The target is a DUF1330 domain-containing protein.

Target sequence: MSKAYWVSCYREISDPKKYASYIQLAIPAIAAGGGVFLARDVAAYAYEDGQQDRTIIIEFPDLESARATHDGEAYAAALEALGDGAVRDIRLVGGVSQA

Starting nanobody (VHH), numbered sequentially along the chain: EVQLVESGGGLVQAGDSLRLSCTASGRTYGIDAVAWFRQAPGKEREFVSVIRLDGGSTDYADSVRGRFSISADSAKNTVYLQMNSLKPEDTAVYYCAVTYSYSYSRHRNERWYAHWGQGTQVTVSS

Predicted starting complex, target first:
Amino acid sequence: MSKAYWVSCYREISDPKKYASYIQLAIPAIAAGGGVFLARDVAAYAYEDGQQDRTIIIEFPDLESARATHDGEAYAAALEALGDGAVRDIRLVGGVSQA
Amino acid sequence: EVQLVESGGGLVQAGDSLRLSCTASGRTYGIDAVAWFRQAPGKEREFVSVIRLDGGSTDYADSVRGRFSISADSAKNTVYLQMNSLKPEDTAVYYCAVTYSYSYSRHRNERWYAHWGQGTQVTVSS
Repeated sequence: MSKAYWVSCYREISDPKKYASYIQLAIPAIAAGGGVFLARDVAAYAYEDGQQDRTIIIEFPDLESARATHDGEAYAAALEALGDGAVRDIRLVGGVSQA
Repeated sequence: EVQLVESGGGLVQAGDSLRLSCTASGRTYGIDAVAWFRQAPGKEREFVSVIRLDGGSTDYADSVRGRFSISADSAKNTVYLQMNSLKPEDTAVYYCAVTYSYSYSRHRNERWYAHWGQGTQVTVSS
């Protein structure tokens, strides 16, 4: 099974307090699903349509565990806390196979 | 929830030093950076310094650069502000605050800090 990646590209954080509440719930939910943060920062550079905003890369053991984490009750609670406090482009993608 | 408690303020003479402490308790995971802000009577709250917890990078307001030093002790969940060569214009209530969304371009703006301490008074007499 190839690793999988949860990629979040933030467009806007309009409510930093809702975002803080989301993070406090999301981090343990992601850890319980087997996620490990590889990147968690504002993009150092942005090209073309890219935005110099928070960019998150989380590695999971496989795509199913990433999807189960996103669709699970623990993460749903984090999403409720977030409400309308941020706008994100979130993608789950399988990693490439080693040659 | 996270709770922040500042300590170390007081009344000192110009040229003296003080060290402020900011201790975090409760849900401390996910904190990206800790900053100090200050507010003098009748003025807006202004940025003093920030430390990023991952990697320890720092920034300072121009008015304190070279005199103040920020550091972190992750084992004690505590951030320190060492204030040397204090001046009367450093008189203010000093607040610590945490952000979960550190940005090099935005970290000086207080709107990005979600939790704040009650503040500690620093008074520098001439």

All structures and binding effects described here are predicted by computation, not measured.

The first step is S101N, in the binder's CDR3, where Ser101 rests against the target's Tyr19. The substitution is predicted to leave the binder about as sticky toward the target as before. Asn101 reaches further, touching target Ile13, Tyr19 and Arg54 and hydrogen bonding to the arginine, but the added contacts bring no evident benefit. The starting design remains the parent sequence, the best design so far and the basis of the next step.

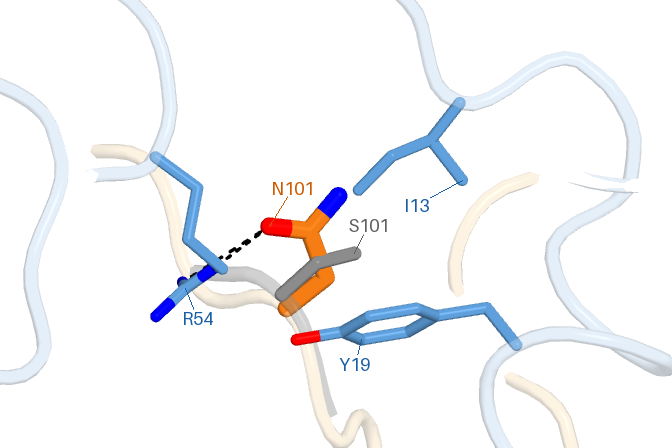
S101N, with the old side chain in gray, the new one in orange and target Ile13, Tyr19 and Arg54 in blue. Each close-up shows one of several predicted models, with close polar atoms joined by dashes; the text counts only contacts that most of the models share.

The next step pairs R27K and D32A in CDR1. Arg27 lies against the target's Gln24, while Asp32 forms salt bridges with the target's strand residues Arg40 and Arg54. Predicted affinity falls far below that of the parent sequence, and the pair is discarded. The variant cannot be placed on the target with confidence. Lysine keeps a positive charge whereas alanine removes a negative one, so D32A is the likelier cause, although the two are not separated here.

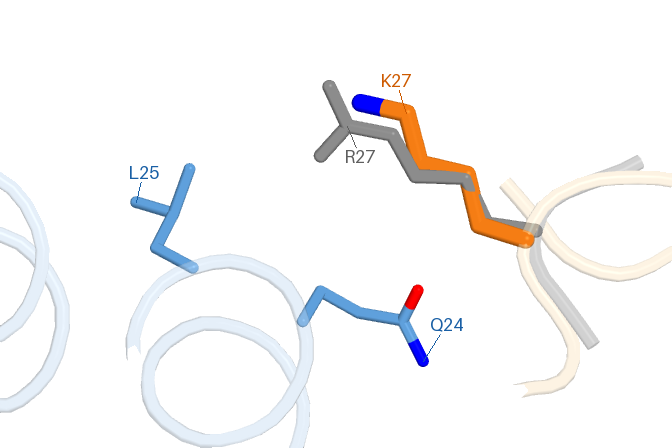
R27K, shown with target Gln24 and Leu25.

R27W changes only the binder arginine that lies against target Gln24. In this variant, modelled recognition of the target is essentially intact, and the parent sequence stays as it is. Trp27 finds no lasting contact, which suggests that neither the arginine's charge nor its packing contributes much.

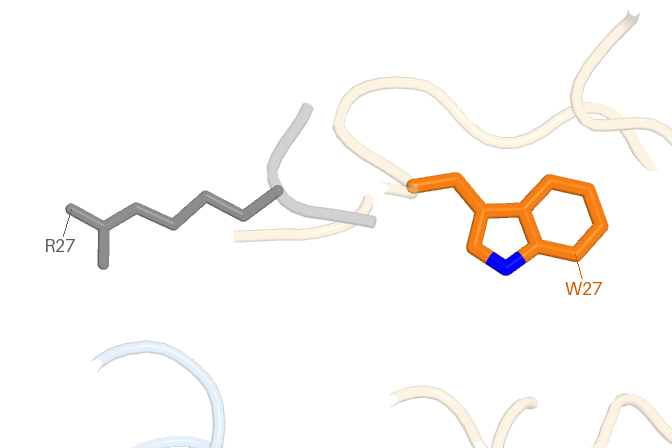
R27W, with the old binder laid onto the new pose.

D32M replaces the binder aspartate that pairs with target Arg40 and Arg54. Introducing it greatly decreases predicted affinity, and it is not kept. No reliable bound arrangement emerges. Methionine is long enough to reach the arginines but cannot offset their charge, so the site appears to need an acidic side chain.

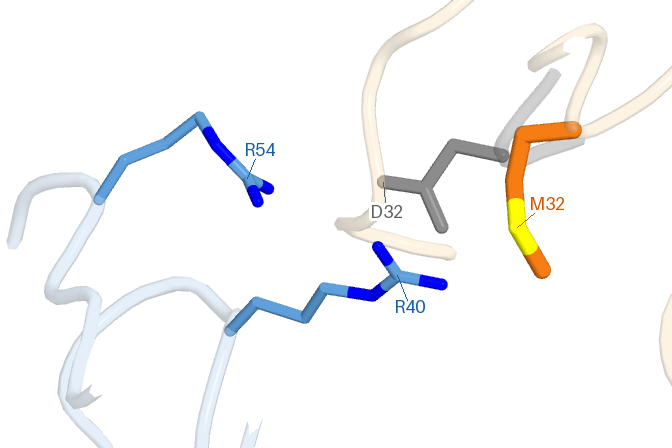
D32M, shown with target Arg40 and Arg54.

Y100N and A114Y are made together in CDR3. Tyr100 sits against the target's helical residues Tyr19, Ala20, Ile23 and Gln24, with a hydrogen bond to Gln24, and Ala114 touches target Lys17. With both substitutions, binding would probably be severely compromised, and the parent sequence is retained. The predicted complex is too uncertain to supply new contacts. Losing a ring that fits the helix could be responsible, as could the added bulk at position 114.

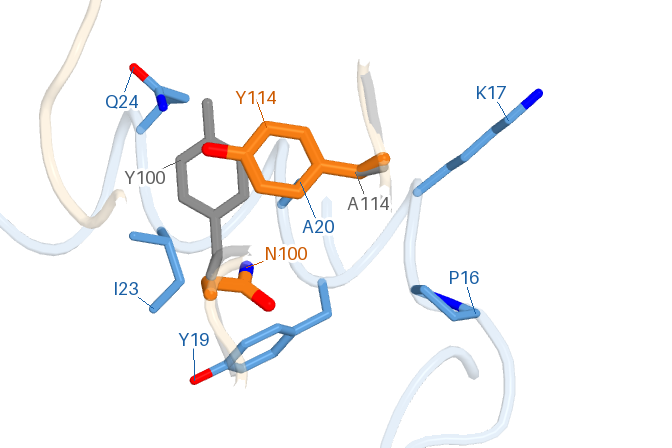
Y100N and A114Y, shown with target Pro16, Lys17, Tyr19, Ala20, Ile23 and Gln24.

T28N alters a CDR1 threonine that has no persistent contact with the target. One would expect this variant to bind more tightly than the parent sequence, which it now replaces. Asn28 hydrogen bonds to target Gln24, and so does the backbone of binder Tyr29. Elsewhere in the binder, Tyr104 comes to rest on target Val42 and Tyr100 gives up its hydrogen bond to Gln24. The asparagine amide, which can both donate and accept hydrogen bonds and reaches further than threonine's hydroxyl, plausibly helps fasten CDR1 to the helix.

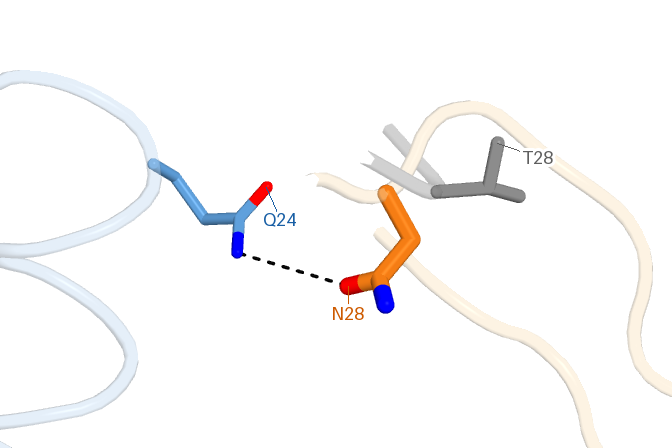
T28N, shown with target Gln24.

Y102K and W112Y change two aromatic residues of CDR3. Tyr102 only grazes target Val42 and Arg54, whereas Trp112 lies against target Ile13 and Pro16. The pair is predicted to render the binder far less sticky and is dropped. No dependable placement on the target is found. A smaller ring may cover the nonpolar patch less well, and a lysine may be repelled by Arg54, but the loss cannot be assigned to either.

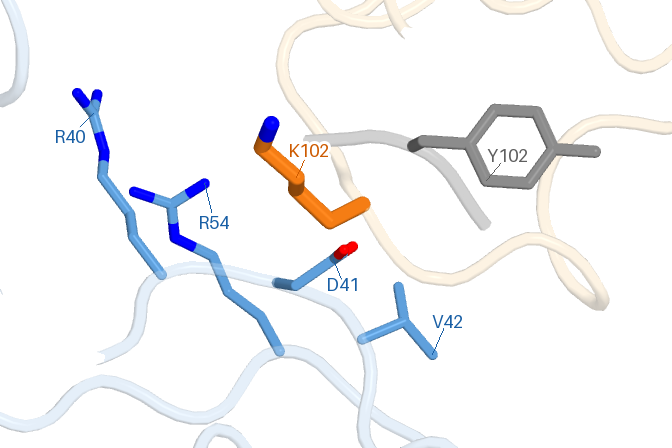
Y102K, shown with target Arg40, Asp41, Val42 and Arg54.

Y100D acts on binder Tyr100, which in the current parent sequence contacts target Tyr19 and Ala20 and hydrogen bonds through its backbone to target Arg54. Computed affinity decreases sharply, so tyrosine stays. The binding geometry becomes uncertain. Although target arginines are nearby, this side chain faces a largely nonpolar helical surface, probably a poor setting for a short, charged group.

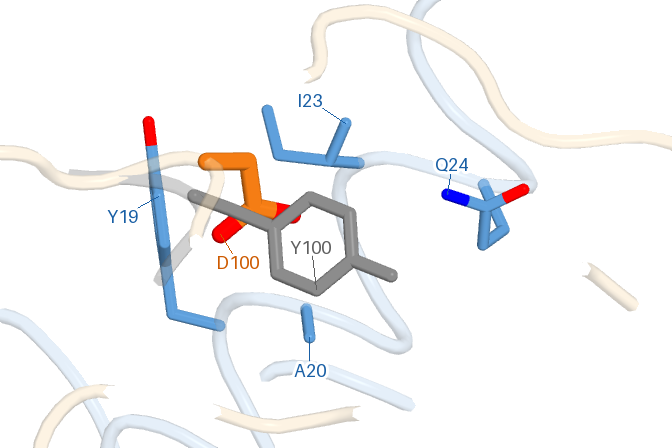
Y100D, shown with target Tyr19, Ala20, Ile23 and Gln24.

The following step combines D32E with S101N. At this stage binder Asp32 forms a salt bridge only with target Arg54, and Ser101 touches target Tyr19. In the double variant, predicted recognition of the target is better, and both substitutions enter the parent sequence. Glu32 pairs with target Arg40 as well as Arg54, and Asn101 settles against target Ile13, Tyr19 and Arg54, while binder Tyr104 leaves target Val42. Glutamate's extra methylene may let the same charge span the arginines more easily. The earlier neutrality of S101N points toward D32E, but that comparison preceded T28N, so the gain belongs to the pair.

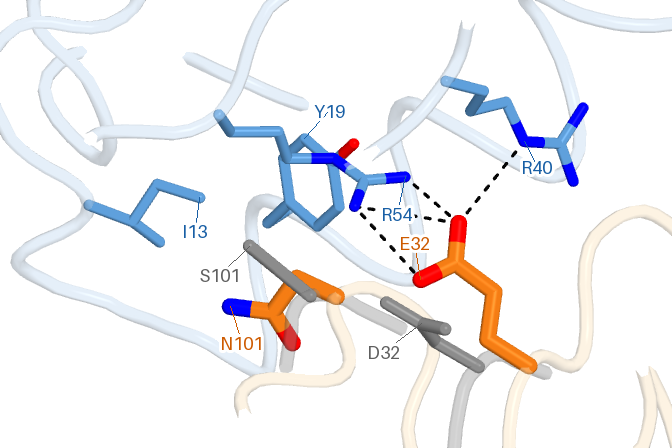
S101N and D32E, shown with target Ile13, Tyr19, Arg40 and Arg54.

Y29F removes the hydroxyl from a CDR1 tyrosine that lies across target Gln24, Ile27 and Pro28 and makes a backbone hydrogen bond to Gln24. Introducing it decreases predicted affinity, and it is set aside. Phe29 keeps the backbone bond and the contacts with Ile27 and Pro28 but no longer packs against Gln24, and binder Arg111 loses its hydrogen bond to the backbone of target Ser14. The hydroxyl may help seat the ring beside the polar glutamine.

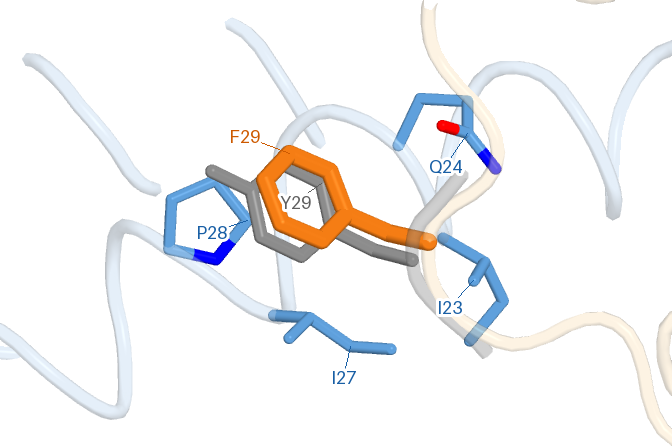
Y29F, shown with target Ile23, Gln24, Ile27 and Pro28.

A114Y is next made alone, at the CDR3 alanine that touches target Lys17. The prediction is that binding would be compromised, and alanine is kept. Tyr114 nevertheless contacts target Lys17 and Ala20, binder Gly30 gains a backbone hydrogen bond to target Arg40, and binder Arg111 meets target Pro16. These gains do not explain the decline, and they show that a more extensive interface need not be a more favorable one.

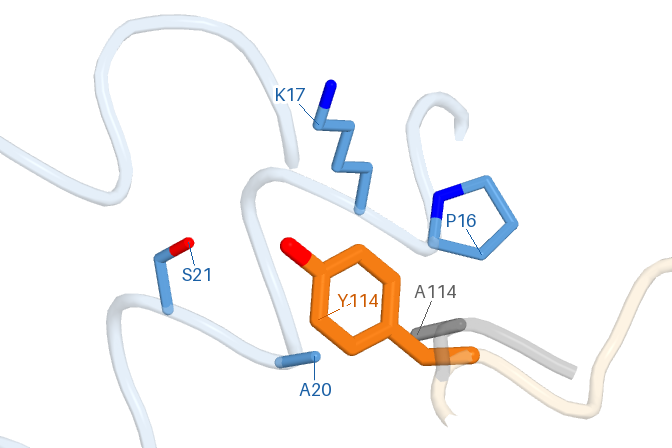
A114Y, shown with target Pro16, Lys17, Ala20 and Ser21.

G30R in CDR1 is combined with Y102F in CDR3. Gly30 makes only glancing contact with target Ile23, Ile27 and Arg40, as Tyr102 does with target Val42 and Arg54. One would expect the variant to bind far more weakly than the parent sequence, which stands. Arg30 presses against Ile27 and Arg40, bringing like charges together, while Phe102 remains as peripheral as the tyrosine. The binder also loses the hydrogen bonds from the Tyr100 backbone to target Arg54 and from Arg111 to target Ser14. Repulsion from Arg40 is a reasonable explanation, though Y102F may contribute.

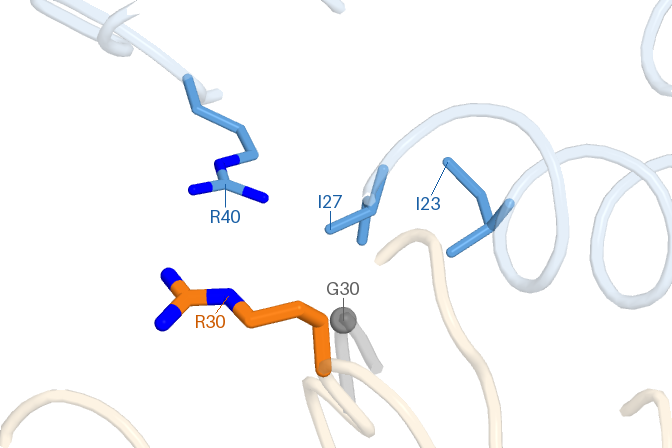
G30R, shown with target Ile23, Ile27 and Arg40.

I31P places proline in CDR1, where Ile31 makes no sustained contact with the target. It renders the modelled binder stickier and is carried into the parent sequence. Pro31 has no steady partner either, but its surroundings change. The backbones of binder Gly30 and Tyr100 now hydrogen bond to target Arg40, and Glu32 packs against that arginine, while Ala114 ceases to pack against target Lys17. Because proline restricts backbone rotation, it may hold the loop in a shape suited to Arg40.

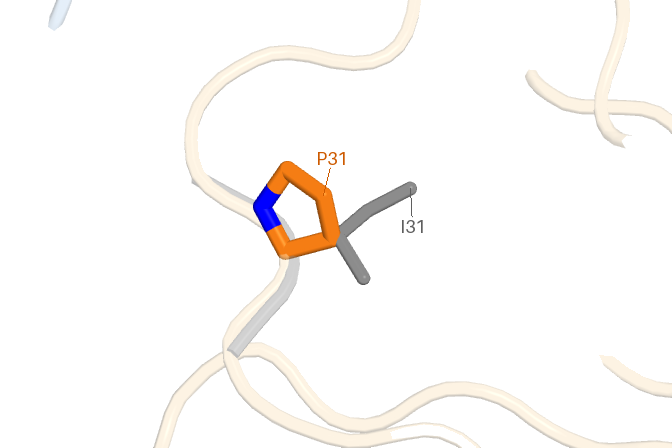
The I31P substitution in the binder.

Y102L exchanges the CDR3 ring that skims target Val42 and Arg54 for a branched aliphatic side chain. Predicted affinity decreases relative to the parent sequence, and leucine is not adopted. Leu102 brushes the same residues just as lightly, while binder Ala114 loses a backbone hydrogen bond to target Lys17. The local contacts do not account for the result, though the tyrosine might support the shape of CDR3.

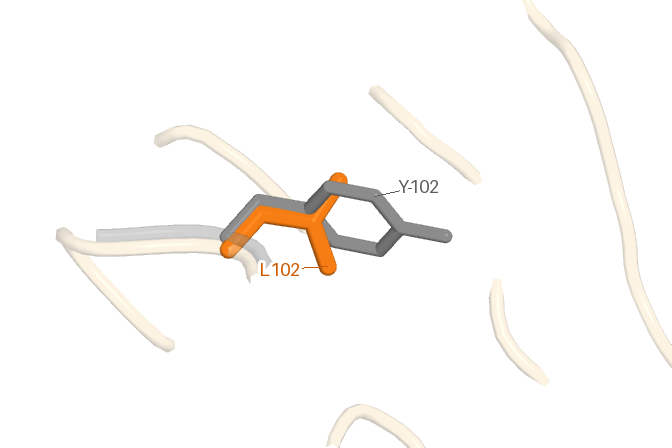
The Y102L substitution in the binder.

Y100T replaces binder Tyr100, whose ring rests on target Tyr19 and Ala20 and whose backbone now bonds to target Arg40 and Arg54. In this variant, computed recognition of the target is far poorer, leaving the parent sequence unchanged. As with aspartate at this position, no trustworthy complex is obtained. Threonine is neutral, so the common problem is probably the loss of the ring's fit rather than charge alone.

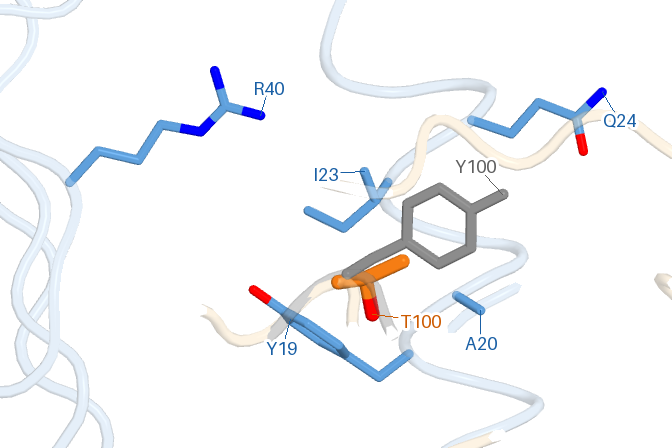
Y100T, shown with target Tyr19, Ala20, Ile23, Gln24 and Arg40.

Y100W puts a larger aromatic in place of the same tyrosine, against target Tyr19 and Ala20. Introducing it greatly decreases predicted affinity, and it is not carried forward. Trp100 keeps those contacts, adds target Ile23 and retains the backbone bond to Arg54, though not that to Arg40. Binder Asn28, Arg106 and Ala114 gain interactions with target Gln24, Asp53 and Pro16, respectively. However, target Arg40 also loses its hydrogen bond with binder Gly30 and its packing and salt bridge with Glu32. The bulkier indole seems to shift the binder at the expense of its hold on Arg40.

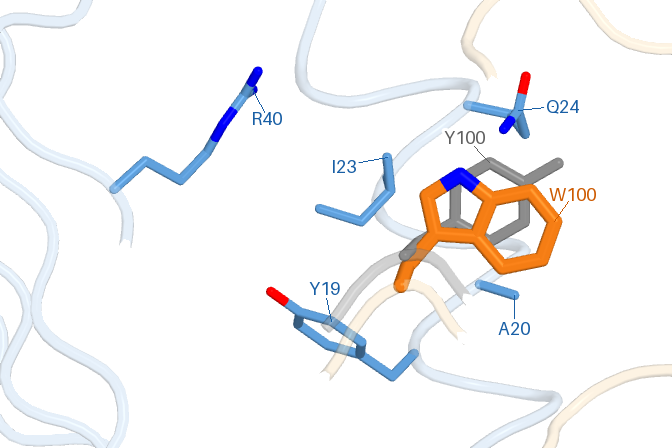
Y100W, shown with target Tyr19, Ala20, Ile23, Gln24 and Arg40.

R27S and E32A shorten two CDR1 side chains. Arg27 now scarcely reaches target Gln24, whereas Glu32 lies along target Arg40 and forms salt bridges with it and Arg54. With both substitutions, binding is predicted to be severely compromised, and neither is kept. The binder has no well-defined position on the target. Since position 27 tolerated tryptophan and every variant lacking an acid at position 32 fares badly, E32A is the more probable cause.

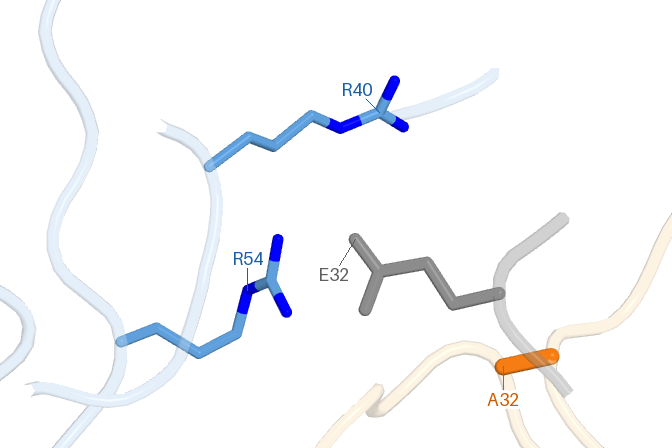
E32A, shown with target Arg40 and Arg54.

The best design overall carries T28N, I31P, D32E and S101N. Its interface is modelled with confidence, and it is predicted to bind far better than the starting nanobody.

Final sequence: EVQLVESGGGLVQAGDSLRLSCTASGRNYGPEAVAWFRQAPGKEREFVSVIRLDGGSTDYADSVRGRFSISADSAKNTVYLQMNSLKPEDTAVYYCAVTYNYSYSRHRNERWYAHWGQGTQVTVSS

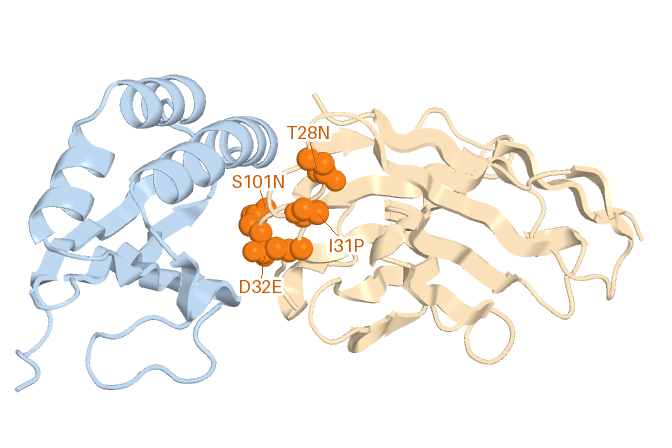
The whole final complex, with the target in pale blue, the binder in pale orange and the side chains that differ from the start as orange spheres.

Taken together, the predictions favor a binder organized around the target's Arg40 and Arg54. Binder position 32 needs an acid, with glutamate in the best design, and the backbones at positions 30 and 100 supply hydrogen bonds. Proline at 31 appears to assist without itself contacting the target. Nearby, binder Arg52 pairs with target Asp41, although no step tests this contact, and Asn101 fits against target Ile13, Tyr19 and Arg54.

Along the target's helical surface, the predictions favor tyrosine at binder position 100 against Tyr19 and Ala20, and tyrosine at 29 against Gln24, Ile27 and Pro28. Asparagine is preferred to threonine at binder position 28, though its bond to Gln24 is not among the final design's main contacts. The rest of CDR3 is best left with Tyr102, with Trp112 over target Ile13 and Pro16, and with a small Ala114 beside target Lys17, while position 27 in CDR1 seems permissive. The changes to avoid are neutralizing position 32, making residue 100 either smaller or larger, removing the hydroxyl at 29, placing leucine at 102 or tyrosine at 114, and probably bringing positive charge close to the target's arginines.